# Redesigning an antibody Fv against a winged helix-turn-helix protein

The target is a winged helix-turn-helix domain-containing protein from Bacteroidales: MIKSDIGINAGVIWQLLSEKGQIFIVELAELTRYSDFHLALALGWLAREDKIRFEYIDGDLYAKLNQLSSEMYY

The starting binder is this antibody Fv: VH: QVQLVQSGAEVKKPGSSVKVSCKASGGTSRKYYFSWVRQAPGQGLEWMGRILTLLGITNYAQKFQGRVTITADKSTSTAYMELSSLRSEDTAVYYCARTDLGKRRPKGGLAYWGQGTLVTVSS VL: DIQMTQSPSSVSASVGDRVTITCRASQGISNRLAWYQQTPGKAPKLLIYAASSLQSGVPSRFSGSGSGTDFTLTISSLQPEDFATYYCQQHSSNPSTFGPGTKVDIK

Modelled complex:
Amino acid sequence: MIKSDIGINAGVIWQLLSEKGQIFIVELAELTRYSDFHLALALGWLAREDKIRFEYIDGDLYAKLNQLSSEMYY
Amino acid sequence: QVQLVQSGAEVKKPGSSVKVSCKASGGTSRKYYFSWVRQAPGQGLEWMGRILTLLGITNYAQKFQGRVTITADKSTSTAYMELSSLRSEDTAVYYCARTDLGKRRPKGGLAYWGQGTLVTVSS
Amino acid sequence: DIQMTQSPSSVSASVGDRVTITCRASQGISNRLAWYQQTPGKAPKLLIYAASSLQSGVPSRFSGSGSGTDFTLTISSLQPEDFATYYCQQHSSNPSTFGPGTKVDIK
Repeated sequence: MIKSDIGINAGVIWQLLSEKGQIFIVELAELTRYSDFHLALALGWLAREDKIRFEYIDGDLYAKLNQLSSEMYY
Repeated sequence: QVQLVQSGAEVKKPGSSVKVSCKASGGTSRKYYFSWVRQAPGQGLEWMGRILTLLGITNYAQKFQGRVTITADKSTSTAYMELSSLRSEDTAVYYCARTDLGKRRPKGGLAYWGQGTLVTVSS
Repeated sequence: DIQMTQSPSSVSASVGDRVTITCRASQGISNRLAWYQQTPGKAPKLLIYAASSLQSGVPSRFSGSGSGTDFTLTISSLQPEDFATYYCQQHSSNPSTFGPGTKVDIK
């Protein structure tokens, strides 16, 4: 089902970002081999869940992980 | 290896709009930035804006914000630049250009240029 | 926006001369600077990217140096085809900006 595939694709992208911290958008397309459409849906899924943000670094658009440092009870 | 071919010269009246096309050929690259640069007669280069075709995300120079629209059609590998509310000072050669994407990052710089499109705005 | 300036605005030189052109950014741009050559009636041609990296097919007499705010293009031995206008461009920050150009003329 296309909806469940979006969630799976979002999970793959999230894992890549967990490993690299930030990835150039075109590199994400190359690493995942997702179509532009499916990449955009998965990025939208992650952005909707506030898991990622988009940022320009040296003029290029990156997806970055929204990860908070957590000392649960400090 | 990448060739950029632009649409032909245009003569326009003040207040009208112009839409210039730029077709990329050669290579099957995922290189998605199309940039537009103009040059008025006897003047330097002026960056107008670009599009990242992957997501349709645009960046425009503030001078052109509100008047320029950059679009792309991925099925034809063609970018478009539309400039509205034309004035005589918009008379220029309009170039499209693309970066070379190295190892999954842009190398920087505009490695590929179209031949230019002269747009003349006169009453 | 990042302002780019170039010096000199023009230079008269002879074949065989060493020509040096400088470019200055209004704020730090690390190595995110490109140099272009433009002959009249033609599109610009990329010479140098990343401040100092020579573009494929560009003669080795062209070199670039600098980082941060101050950059230099050098032509070690000027050739007849090098009489042109040279532009720097920053792409560290959107919008990208060009310098005003430096014209290299025959003396």

Numbering is sequential along each chain. Binder residues are marked VH or VL, and unmarked ones belong to the target.

The site has a helical part, where nonpolar I25, V26, A29, L39, A40 and L43 sit alongside acidic E27, E30 and D36. Strands supply F24, Y56, D60 and L61, and a loop carries D58 and G59. At the start, CDR-H2 lies against the helices, CDR-H3 covers F24, and VL meets the loop.

All structures and outcomes here are computational predictions, and none has been tested experimentally. Each trial makes one replacement in the best design so far, called the reference.

Trial 1. H to R at VL position 91, in CDR-L3, leaves predicted binding about unchanged. The histidine only grazes D58 and G59, whereas arginine makes a salt bridge with D58 and hydrogen bonds to both backbones. However, VL R32 loses its own bridge to D58 and some CDR-H2 packing disappears, so gains and losses may cancel. The starting design remains the reference.

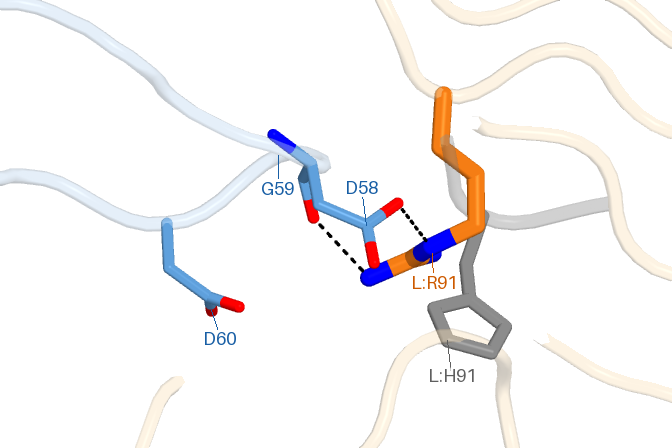
H to R at VL position 91, with the old side chain in gray, the new one in orange, and target residues D58, G59 and D60 in blue. Each close-up shows one of several predicted models, with close polar atoms joined by dashes; a bond that most other predictions lack is treated as absent in the text.

Trial 2. With L to N at VH position 52, in CDR-H2, the design ranks lower. Leucine makes light contact with I25 and V26, nonpolar neighbors that probably suit it better than they suit a polar amide. The variant cannot be placed reliably on the target, so its contacts are unknown.

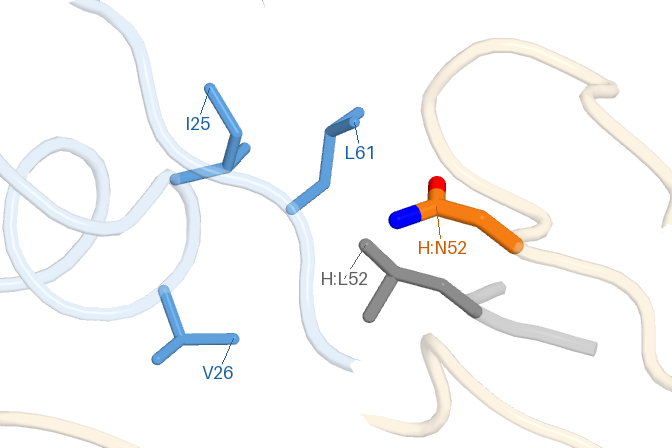
L to N at VH position 52, beside target I25, V26 and L61.

Trial 3. N to Y at VL position 94, in CDR-L3, scores about level with the reference. Asparagine brushes Y56 and G59. The tyrosine rests against G59, but VH N59 stops packing against Y56. This looks like an even trade, and the replacement is not kept.

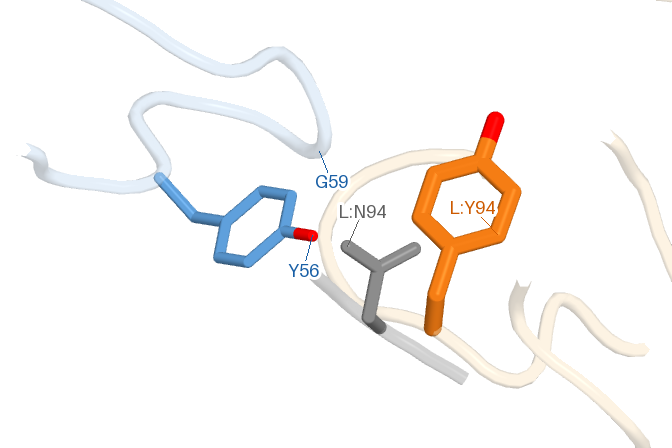
N to Y at VL position 94, with target Y56 and G59.

Trial 4. L to H at VH position 52 reduces predicted binding. No dependable structure emerges to show what becomes of leucine's contacts with I25 and V26. Histidine, like asparagine, may be a poor match for that greasy surface.

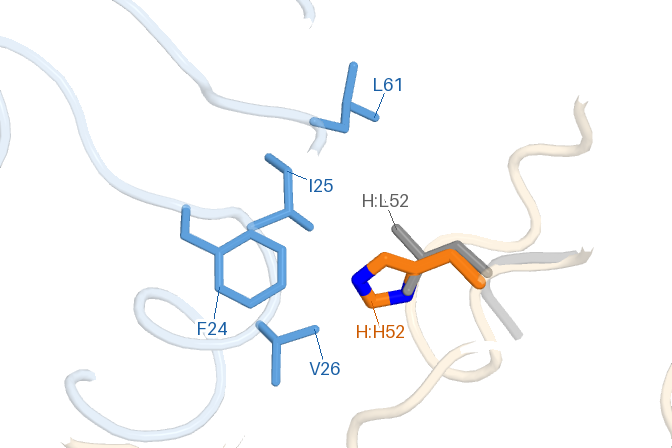
L to H at VH position 52, overlaid on the reference pose with target F24, I25, V26 and L61.

Trial 5. After Y to F at VH position 32, in CDR-H1, predicted affinity stays about the same. Neither ring touches the target consistently, which may be why the hydroxyl matters little. VH N59 again loses its packing against Y56, and the reference stands.

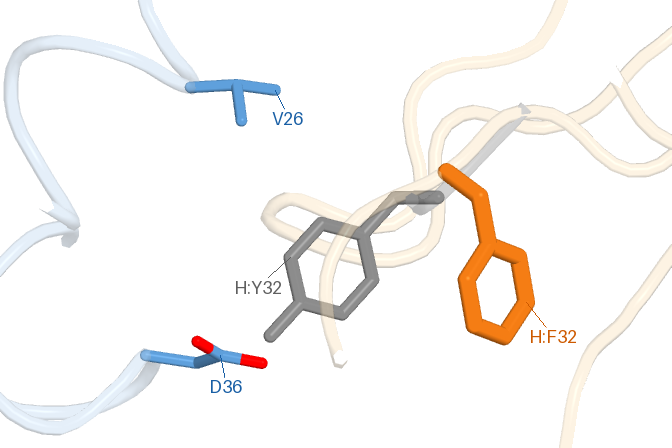
Y to F at VH position 32, shown with target V26 and D36.

Trial 6. Y to V at VH position 33, also in CDR-H1, scores far below the reference. The tyrosine forms a hydrogen bond with D60, and valine has neither the reach nor the polar group to copy it. That loss is a plausible cause, although the variant's binding mode is uncertain.

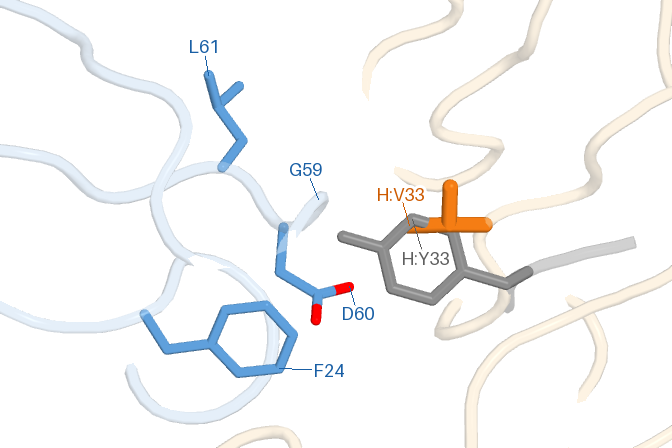
Y to V at VH position 33, with target F24, G59, D60 and L61.

Trial 7. With Y to F at VH position 33, predicted affinity falls sharply. The ring remains, yet the Fv has no well-defined position on the target. Since only the hydroxyl is removed, this points to its bond with D60 as the important feature.

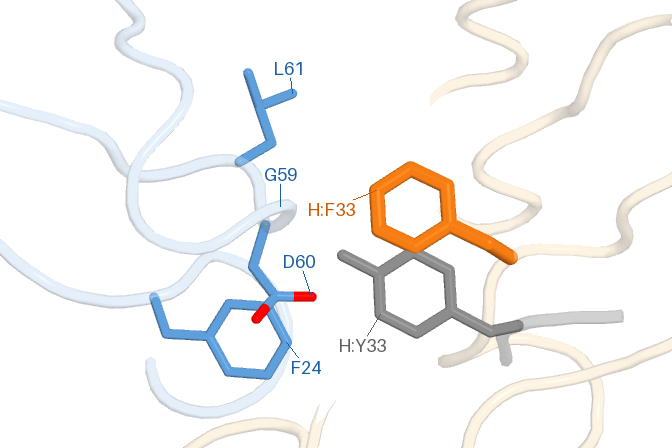
Y to F at VH position 33, near target F24, G59, D60 and L61.

Trial 8. L to W at VH position 52 ranks far lower. Tryptophan is largely nonpolar, but it may be too bulky for the space leucine occupies beside I25 and V26. The modelled complex is too uncertain to confirm any crowding.

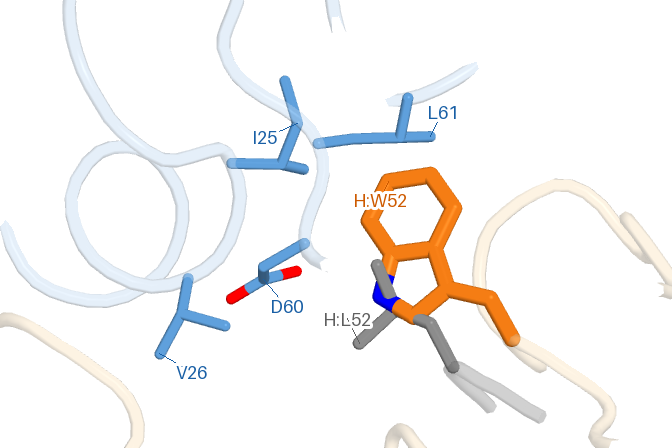
L to W at VH position 52, with target I25, V26, D60 and L61.

Trial 9. On changing L to Y at VH position 55, in CDR-H2, the modelled interface deteriorates. Leucine sits against I25 and A40, while the tyrosine variant yields no trustworthy contacts. One possible reason is the cost of burying a hydroxyl among nonpolar side chains.

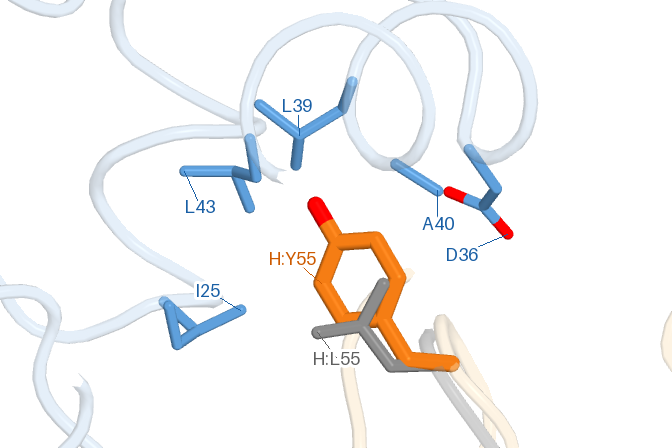
L to Y at VH position 55, overlaid on the reference pose with target I25, D36, L39, A40 and L43.

Trial 10. Y to I at VH position 33 greatly reduces predicted binding. The variant's placement is unresolved, but isoleucine, like valine and phenylalanine, has no side-chain donor for D60. Nonpolar bulk apparently cannot stand in for that hydrogen bond.

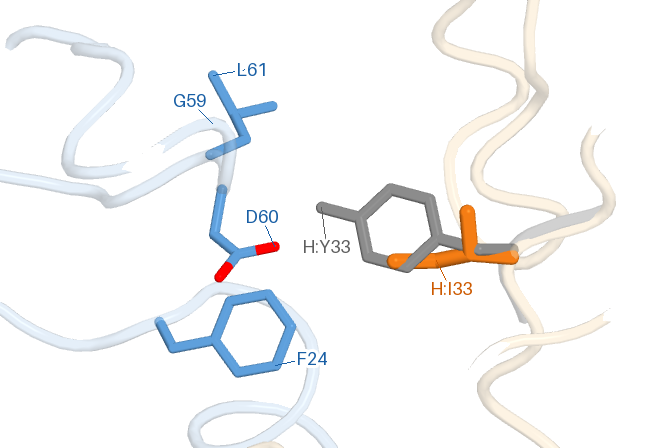
Y to I at VH position 33, overlaid on the reference pose with target F24, G59, D60 and L61.

Trial 11. L to F at VH position 55 scores above the starting design and becomes the reference. Where leucine meets I25 and A40, phenylalanine lies along D36, L39, A40 and L43. Elsewhere, VH Y33 gains packing and VH R50 a salt bridge with D60, while VH I57 and VH N59 lose packing against L61 and Y56, respectively. The contrast with tyrosine suggests that this helix welcomes a ring provided it has no polar tip.

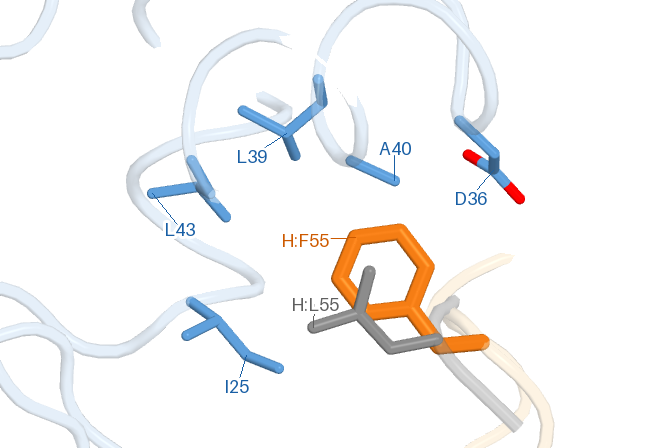
L to F at VH position 55, among target I25, D36, L39, A40 and L43.

Trial 12. With S to G at VL position 92, in CDR-L3, predicted affinity rises, and the replacement is carried forward. The contacts do not explain why. Serine's backbone hydrogen bond with G59 gives way to glancing contact with D58 and G59, the newly gained D60 contacts vanish, and VH Y33 loses packing against F24. Glycine's backbone freedom might help the loop settle.

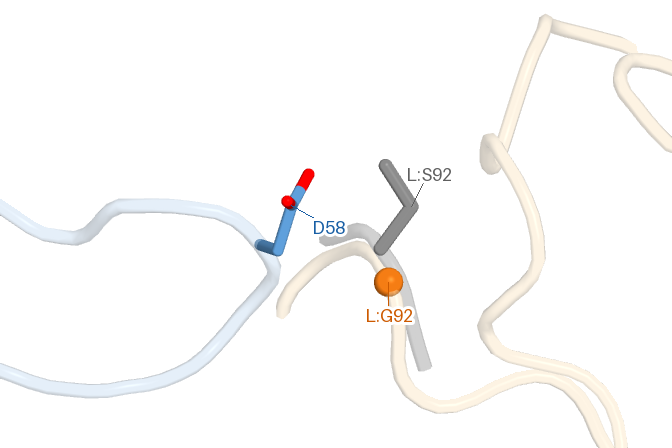
S to G at VL position 92, beside target D58.

Trial 13. N to S at VL position 94 ranks far lower than the reference. In this background, asparagine forms a hydrogen bond to the G59 backbone, and the shorter serine makes no lasting contact. VH L52 also loses packing against I25, and VH R104 its salt bridge with E27. Since tyrosine is tolerated in the starting design, reaching G59 may matter more than the particular bond.

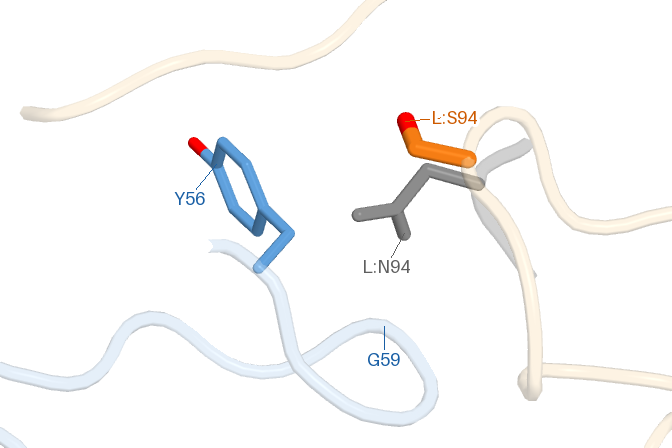
N to S at VL position 94, with target Y56 and G59.

Trial 14. After G to N at VL position 92, the modelled interface deteriorates severely. Asparagine restores the backbone hydrogen bond with G59, so the contacts leave the drop unexplained. With glycine ahead of both serine and asparagine, the position seems to favor smallness or flexibility.

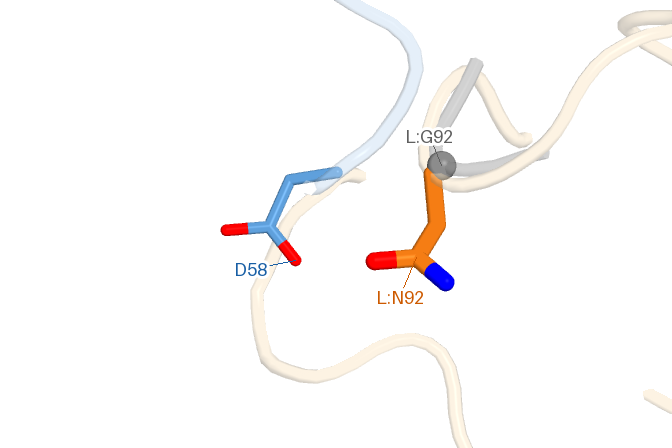
G to N at VL position 92, beside target D58.

Trial 15. K to Y at VH position 31, in CDR-H1, improves predicted binding and gives a new reference. Lysine lies against V26 and forms a salt bridge with D36. Tyrosine swaps that bridge for a hydrogen bond and spreads over V26, A29 and D36, probably a better match for this partly nonpolar, partly acidic patch. VH R30 also gains hydrogen bonds to the backbones of A29 and Y34, and VL G92 gains a backbone bond with G59.

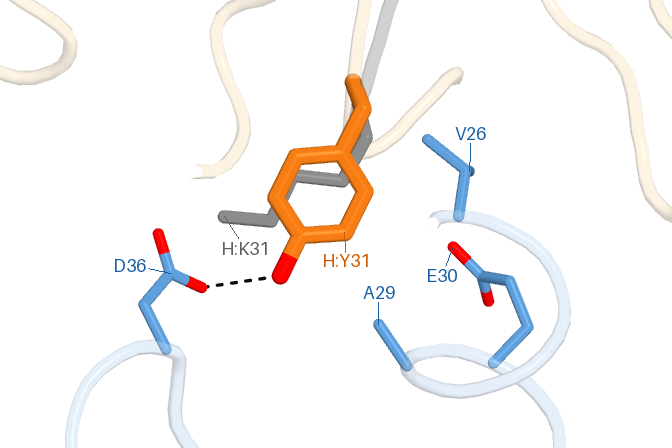
K to Y at VH position 31, with target V26, A29, E30 and D36.

Trial 16. With F to R at VH position 55, predicted affinity falls steeply, so phenylalanine stays. In the reference, its ring contacts I25, D36, L39, A40 and L43, whereas the arginine variant finds no convincing arrangement. Even with D36 nearby, a charge appears ill suited to this mostly hydrophobic surface.

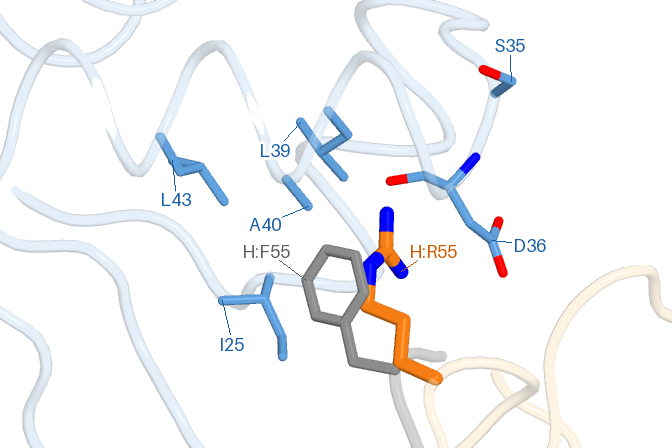
F to R at VH position 55, overlaid on the reference pose with target I25, S35, D36, L39, A40 and L43.

The best design is that of trial 15, which ranks far higher than the start and has a confidently predicted interface. It combines L to F at VH position 55, S to G at VL position 92 and K to Y at VH position 31: VH: QVQLVQSGAEVKKPGSSVKVSCKASGGTSRYYYFSWVRQAPGQGLEWMGRILTLFGITNYAQKFQGRVTITADKSTSTAYMELSSLRSEDTAVYYCARTDLGKRRPKGGLAYWGQGTLVTVSS VL: DIQMTQSPSSVSASVGDRVTITCRASQGISNRLAWYQQTPGKAPKLLIYAASSLQSGVPSRFSGSGSGTDFTLTISSLQPEDFATYYCQQHGSNPSTFGPGTKVDIK

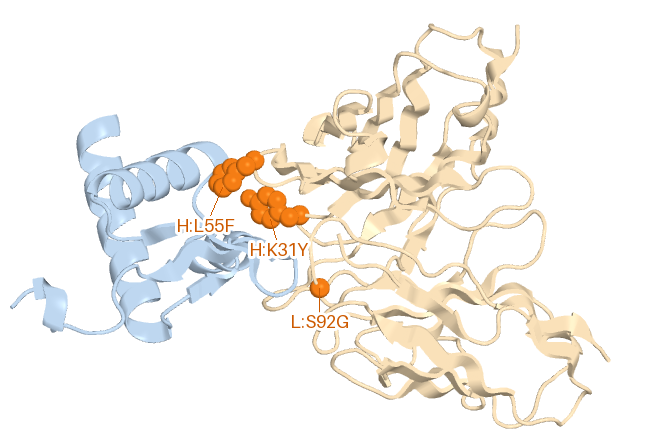
The whole final complex, with the target in pale blue, the binder in pale orange and the side chains that differ from the start as orange spheres.

On the target's helices, the predictions favor well-fitted nonpolar side chains: phenylalanine at VH position 55 and leucine at VH position 52. Beside the acidic residues they favor tyrosine, at VH position 31 for D36 and at VH position 33 for D60. At the G59 loop, they prefer glycine at VL position 92 and a side chain that reaches the target, such as asparagine, at VL position 94. Contacts from VH R30, VH R50, VH L54 and CDR-H3 also support the modelled interface, though no trial varies them.

The choices predicted to weaken binding are polar or charged groups at VH position 55, polar or oversized residues at VH position 52, loss of the hydroxyl at VH position 33, asparagine at VL position 92 and serine at VL position 94.